Designing a nanobody against a DUF4625 domain-containing protein

The target, from a Chitinophagales bacterium: MKSIKQLSSSHLVVAVLLSASLAFSSCKKDEHIPPNITFKTTAGYTSADATVAQGDAILFGIDVQKTEDELSTFDVSVSFDGGSASSIQTEAISGTEQDGFDRDVNVTTRNQAGTEKYTFTVTDRDGNITQKSITLTVQ

The starting nanobody, numbered sequentially along its chain: EVQLVESGGGLVQAGGSLRLSCAASGSTFSNYAVGWYRQAPGKQRVVVASILSSGITIYSNSVKGRFTISRDNAKNTVYLQMNSLKPEDTAVYYCWLNGDDNDQYWGQGTQVTVSS

In silico complex, binder last:
Amino acid sequence: MKSIKQLSSSHLVVAVLLSASLAFSSCKKDEHIPPNITFKTTAGYTSADATVAQGDAILFGIDVQKTEDELSTFDVSVSFDGGSASSIQTEAISGTEQDGFDRDVNVTTRNQAGTEKYTFTVTDRDGNITQKSITLTVQ
Amino acid sequence: EVQLVESGGGLVQAGGSLRLSCAASGSTFSNYAVGWYRQAPGKQRVVVASILSSGITIYSNSVKGRFTISRDNAKNTVYLQMNSLKPEDTAVYYCWLNGDDNDQYWGQGTQVTVSS
Repeated sequence: MKSIKQLSSSHLVVAVLLSASLAFSSCKKDEHIPPNITFKTTAGYTSADATVAQGDAILFGIDVQKTEDELSTFDVSVSFDGGSASSIQTEAISGTEQDGFDRDVNVTTRNQAGTEKYTFTVTDRDGNITQKSITLTVQ
Repeated sequence: EVQLVESGGGLVQAGGSLRLSCAASGSTFSNYAVGWYRQAPGKQRVVVASILSSGITIYSNSVKGRFTISRDNAKNTVYLQMNSLKPEDTAVYYCWLNGDDNDQYWGQGTQVTVSS
């Protein structure tokens, strides 16, 4: 979970704009804050690095919320044993999901000991990116 | 941690081309999204282009069709080919790597100046 942003109280827009936005200099958004990704922690979800068995069915739950810009793409990639990553799932985000969405991602670990690093990437319409990863140590 | 070193900036006339390079050290480059941001004088740093670990490329609208991002994972290097340069492309260009848990790493920047 995230560090507390500074705090803006809900609906304290004017004070935040006076302190965070620098006057008229914002013809664009003042900060290019990437989207928020969090992992679902309820029963049945893997939400942190873990040691697992070969051939295990693993479920990730991803909650994504925009910050300033509409969400554009979601990608899941995997890297085995520190090697090159490759995408296993990519989708364009449209409609109401451009404000936020959830995804369940199912994977099955290899029948091979080692590591499997799953990286979840979200981009917004301006090209800002957030990535988070979970590494499974497969035994 | 990751260290990023940019090169390839300089002065160029409008309509010209430059190729930026960024070498990464200290981490496995291939697992991360990498890219370029730029900051023009008096403005906020904004994204230019990114390339995901999967190879998917993402461009801001202002550069789409003129700039091409690529990566060479064997050399831990990301490139930005900038064609059809315009004076509004004048900025400091920063290499960027998005690490684990959205930890972001930045290079020191390389100046690109496009004269009319």

Every structure and binding outcome here comes from computation, not measurement.

1. Problem: In the binder's CDR1, Y32 hydrogen-bonds to target K117, and A33's backbone to target Q131. How do Y32L and A33E affect the bound state? Solution: It is predicted to be strongly destabilised, with no reliable pose. Losing the hydroxyl or burying a charge could be responsible.

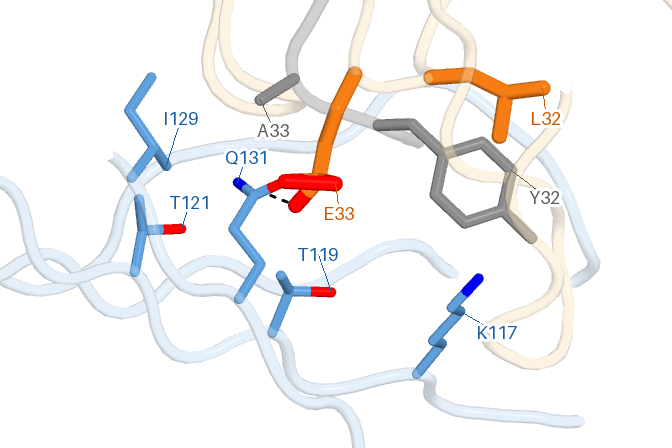
Y32L and A33E near target K117 and Q131, with old side chains gray, new ones orange and target residues blue. Here and below, any dashes link polar atoms that lie close in one sampled model; some don't hold up in repeat predictions, and the text doesn't count them.

2. Problem: N98 in CDR3 only grazes target strand residues I129, T130 and Q131. Does N98Y reduce affinity? Solution: No, it greatly raises predicted affinity, and this design becomes the parent sequence. Y98 packs against all three and hydrogen-bonds to Q131's backbone. The ring probably covers surface that asparagine cannot.

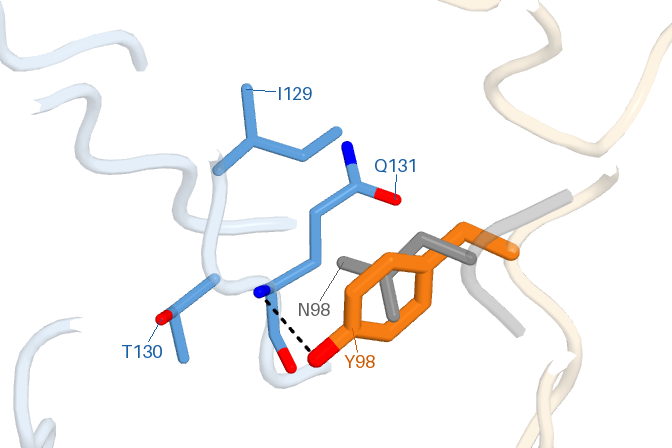
N98Y beside target I129, T130 and Q131.

3. Problem: I58 in CDR2 rests on target T123 and G127, while Y98 lies along target I129 to Q131. Any binding penalty from I58H with Y98D? Solution: Yes, a heavy predicted one, and no dependable pose emerges. Both changes replace packing side chains with more polar ones, which may suit these surfaces poorly.

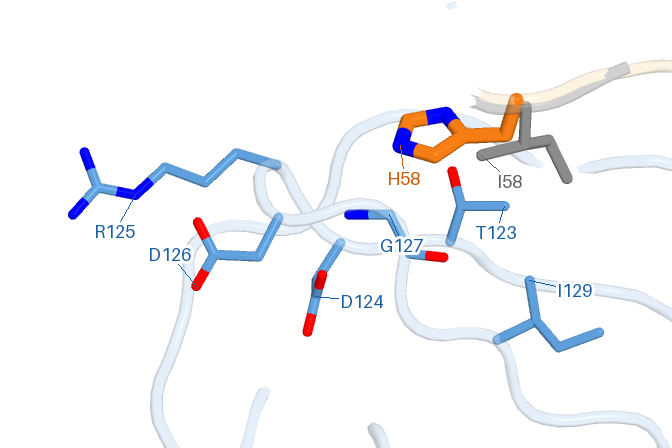
I58H overlaid on the parent pose, near target T123, G127 and I129.

4. Problem: S50 in CDR2 has no consistent target contact, and Y98 covers target I129 to Q131. Would S50V with Y98W leave binding unaffected? Solution: No, predicted binding rises, and this becomes the parent sequence. In a shifted pose, V50 meets target I129, as does binder A33, and W98 spans target P34, N128 and I129. A hydrophobic cluster around I129 plausibly explains the gain, though neither change can claim it alone.

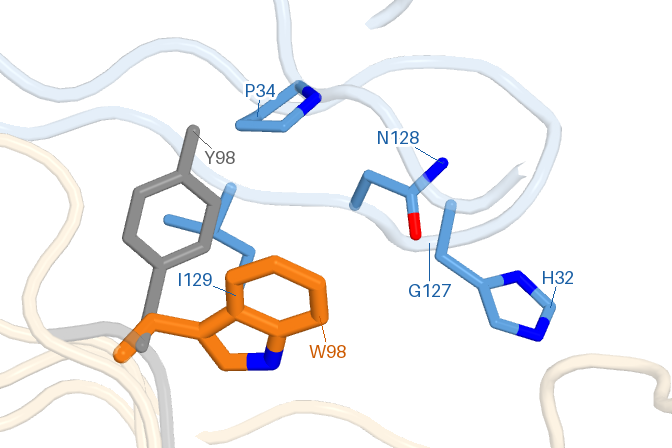
Y98W near target P34, N128 and I129, with the old binder overlaid on the new pose.

5. Problem: Y32 in CDR1 now only brushes target Q131. What does Y32H do to the bound state? Solution: The model strongly destabilises it and finds no convincing pose. So faint a contact does not explain this; tyrosine may support the binder's own loops.

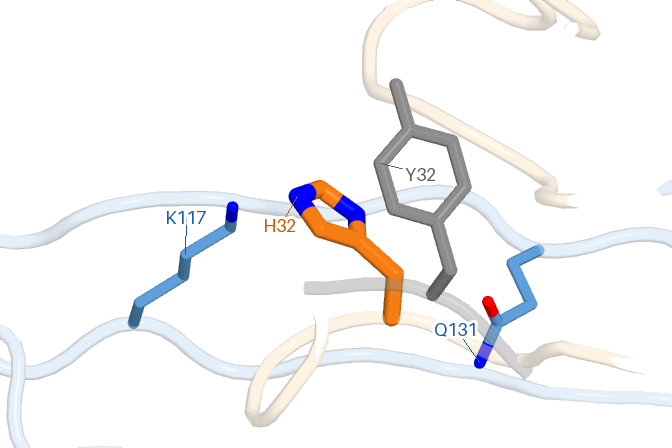
Y32H near target K117 and Q131.

6. Problem: In CDR3, W98 sits against target P34, N128 and I129, and G99 skims target Q131. Do W98L and G99S reduce affinity? Solution: Yes, predicted affinity falls steeply. The pose moves, L98 packs on target I129 and Q131, and S99 still only skims Q131. Leucine seems too small to bridge to the target's P34 loop, although serine may also contribute.

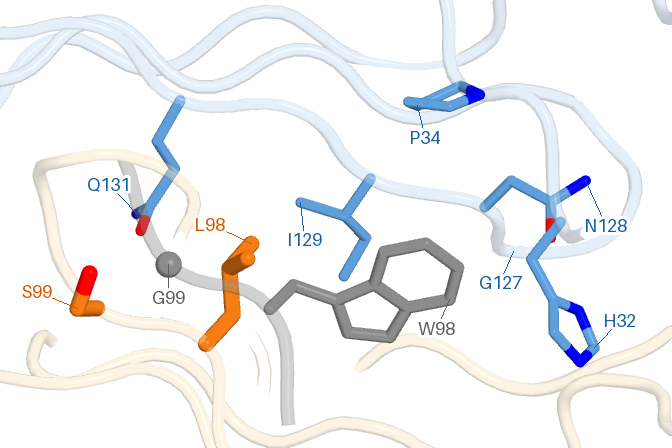
W98L and G99S near target P34, I129 and Q131.

7. Problem: G99 in CDR3 makes only glancing contact with target Q131. Any penalty from G99Y? Solution: Yes, a large predicted penalty, with no trustworthy pose. The loop may need glycine's flexibility or lack room for a ring.

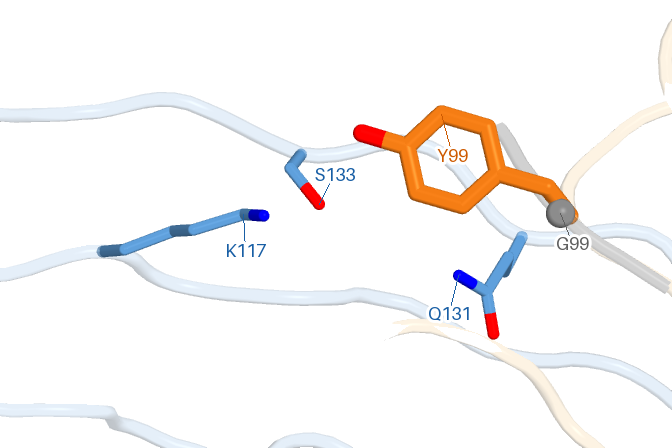
G99Y overlaid on the parent pose, near target K117, Q131 and S133.

8. Problem: V50 in CDR2 packs against target I129, and D100 in CDR3 hydrogen-bonds to target Q131 and S133. Would V50S with D100V leave binding unaffected? Solution: No, it is expected to drop sharply. The binder shifts, S50 hardly reaches I129, and V100 lies against target Q131 and K132 without aspartate's hydrogen bonds. Either the hydrophobic or the polar loss could account for the drop.

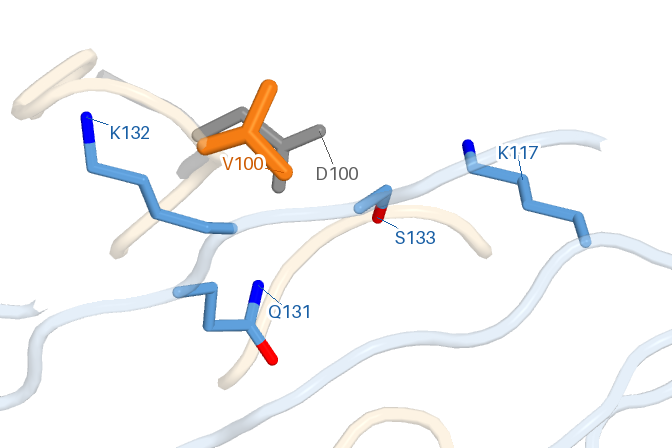
D100V beside target Q131, K132 and S133.

9. Problem: I58 in CDR2 now leans on target T73, while Q104 in CDR3 has no lasting target contact. How do I58T and Q104E affect the bound state? Solution: It is greatly destabilised in the prediction. T58 moves to target T123, and E104 grazes target Q6. Binder N31 and Y37 lose hydrogen bonds and A33 leaves target I129, suggesting that the shifted pose weakens contacts well beyond the changed positions.

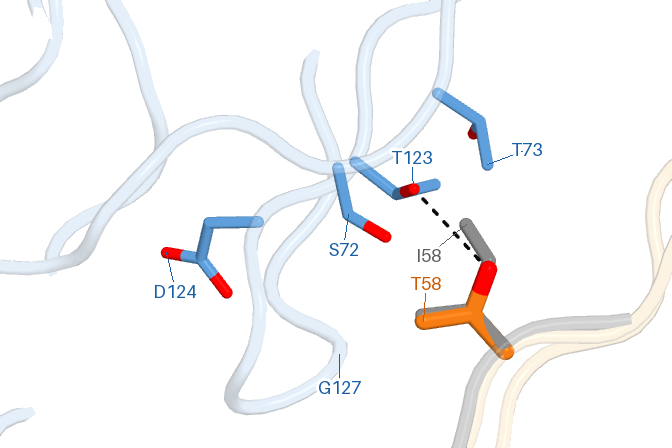
I58T near target T73 and T123, with the old binder overlaid on the new pose.

10. Problem: W98 links the target's P34 loop to its strand at N128 and I129. Does W98L alone reduce affinity? Solution: Yes, computed affinity is far lower. L98 again settles on target I129 and Q131, and the displaced binder loses hydrogen bonds from N31 and Y37. This change suffices without G99S, so hydrophobicity alone appears inadequate here: the broad ring probably matters.

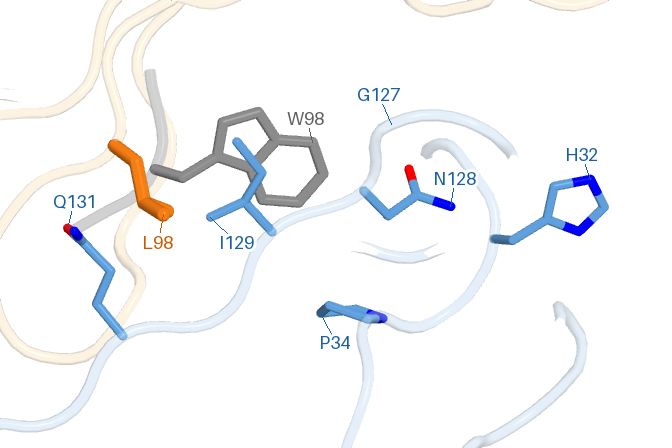
W98L near target P34, N128, I129 and Q131.

11. Problem: In CDR3, W96 lightly touches target D30 and H32, and W98 covers target P34, N128 and I129. Any penalty from W96T with W98N? Solution: Yes, a severe one is predicted, and the pose is unresolved. Removing two large rings probably strips away much packing, though their shares cannot be separated.

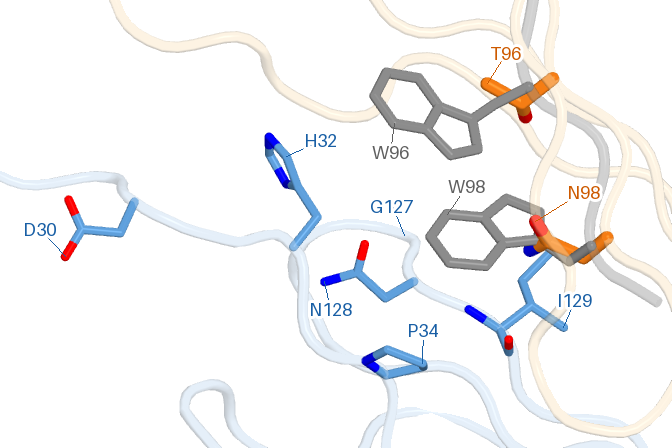
W96T and W98N near target D30, H32, P34 and I129.

12. Problem: D100 in CDR3 forms hydrogen bonds with target Q131 and S133. Would D100N leave binding unaffected? Solution: No, modelled binding drops greatly, with no credible pose. Asparagine keeps the size but loses the charge and trades an acceptor for a donor, so the carboxylate itself seems important.

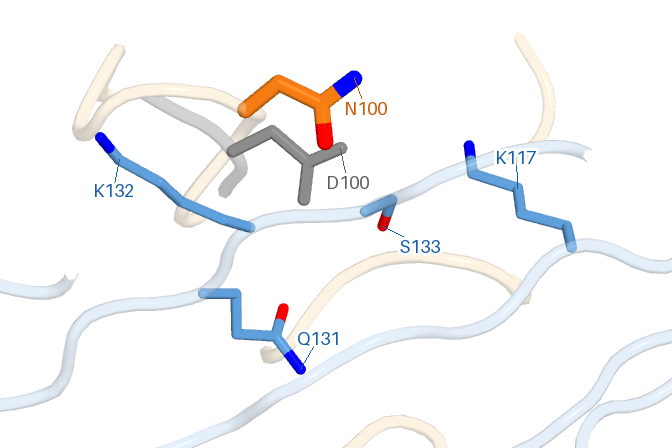
D100N near target K117, Q131 and S133.

13. Problem: D101 in CDR3 shares a backbone-to-backbone hydrogen bond with target Q131. What is the impact of D101N on the bound state? Solution: Its predicted stability is essentially unaltered, and the parent sequence stays. The pose shifts and N101 only brushes Q131. Aspartate's side chain is not part of the original bond, which may explain why its charge is dispensable.

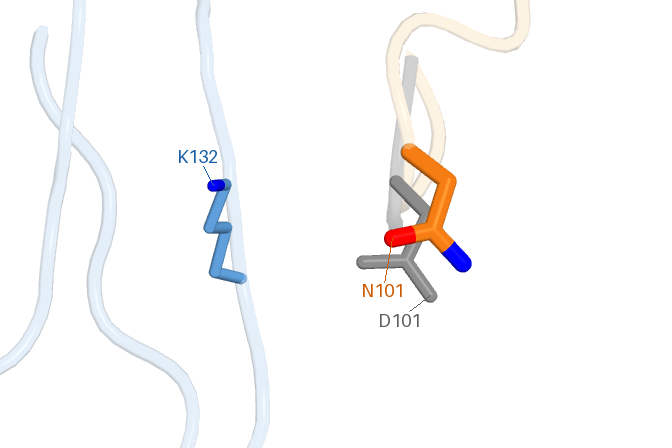
D101N near target K132.

14. Problem: S53 in CDR2 grazes target A85, T119 and Q131, while W98 rests on target P34, N128 and I129. Do S53P and W98Y reduce affinity? Solution: Yes, predicted affinity plunges, and no firm pose is found. Tyrosine serves well at 98 in design 2, so proline distorting CDR2 is a suspect, but tyrosine may also fit less well alongside V50.

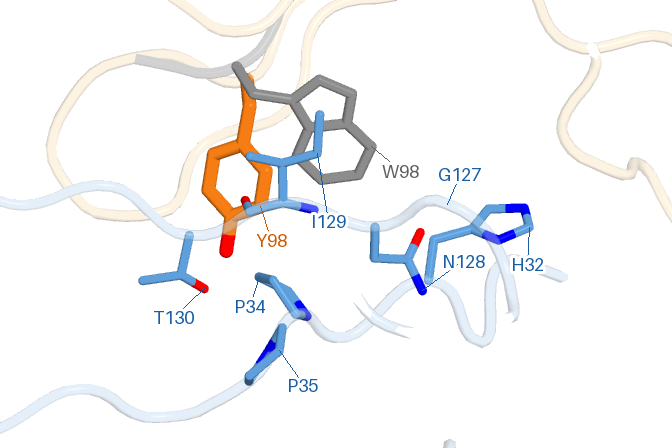
W98Y overlaid on the parent pose, near target P34, N128 and I129.

15. Problem: In CDR2, S53 sits loosely by target A85, T119 and Q131, and I56 packs against target S87. Any penalty from S53Y with I56H? Solution: Yes, a clear predicted penalty, though not a drastic one. Y53 packs on A85 and T119, and H56 moves to target T90. The new contacts do not explain the loss; the accompanying shift may worsen the overall fit.

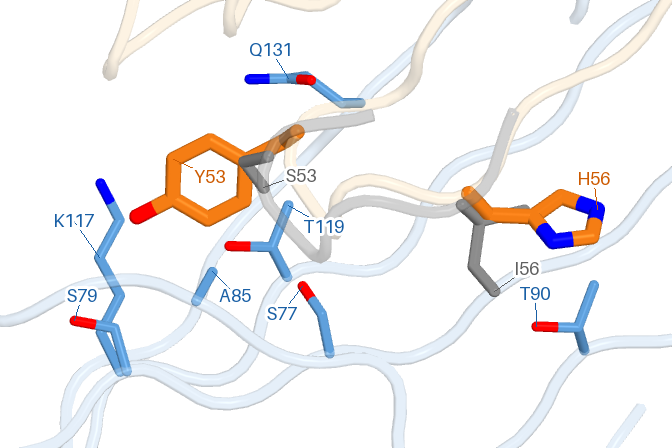
S53Y and I56H near target A85, T90 and T119.

16. Problem: A33 in CDR1 nestles against target I129. Would A33L leave binding unaffected? Solution: No, predicted binding falls a long way, with no reliable pose. The space probably admits only a small side chain, which would also fit the result with glutamate in design 1.

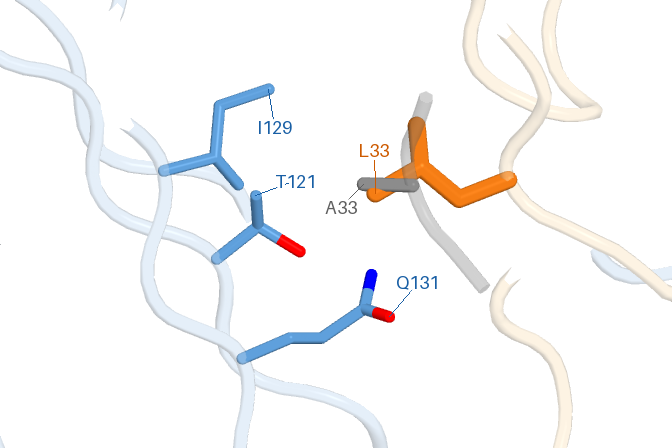
A33L near target T121, I129 and Q131.

17. Problem: D100's side chain engages target Q131 and S133. How does D100G affect the bound state? Solution: It is predicted to be badly destabilised, leaving the pose uncertain. Glycine removes the side chain and may loosen CDR3. Like the asparagine and valine designs, this points to a need for the carboxylate.

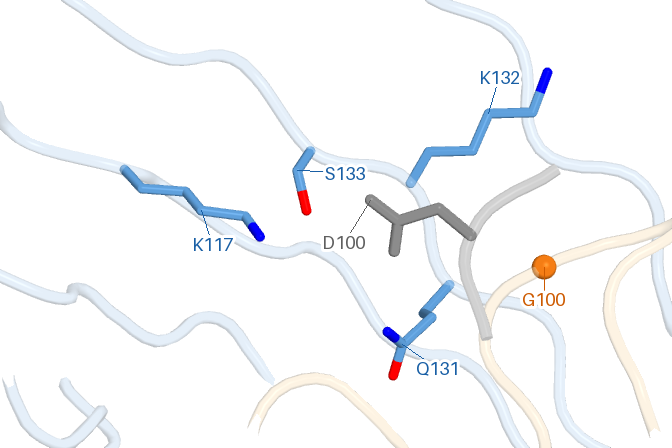
D100G overlaid on the parent pose, near target K117, Q131 and S133.

The best overall is design 4, carrying S50V and N98W relative to the start. Its modelled interface is confident, and its predicted binding is far better than the starting nanobody's.

Its sequence: EVQLVESGGGLVQAGGSLRLSCAASGSTFSNYAVGWYRQAPGKQRVVVAVILSSGITIYSNSVKGRFTISRDNAKNTVYLQMNSLKPEDTAVYYCWLWGDDNDQYWGQGTQVTVSS

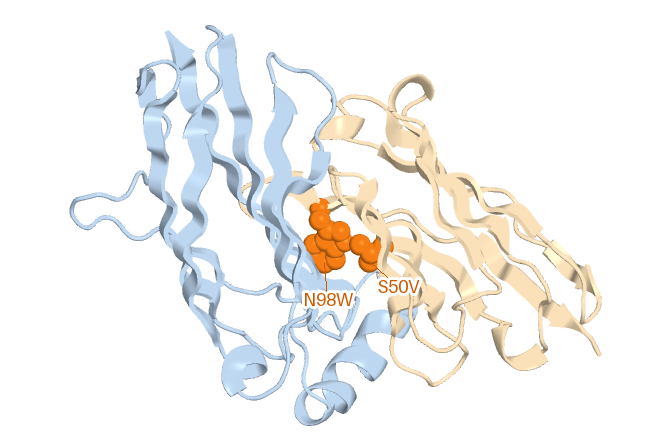
The final complex, with the target pale blue, the binder pale orange and the changed side chains as orange spheres.

The predictions favor a binder that grips the target's strand from G127 to S133. Around target I129, they favor a small A33, a hydrophobic V50 and a broad aromatic at 98, with W98 also reaching target P34. Further along, they favor the carboxylate of D100 for hydrogen bonds to target Q131 and S133. Binder N31 and D101 add backbone bonds to Q131, framework Y37 and R45 bond to target G127 and N128, and L52, I56 and I58 pack against neighbouring strands, although these roles are less directly tested.

The predictions argue against enlarging A33, putting leucine or a small polar residue at 98, or removing the charge at 100, whereas 101 tolerates asparagine. They also favor keeping Y32 and G99, whose replacements are costly even though both residues scarcely touch the target.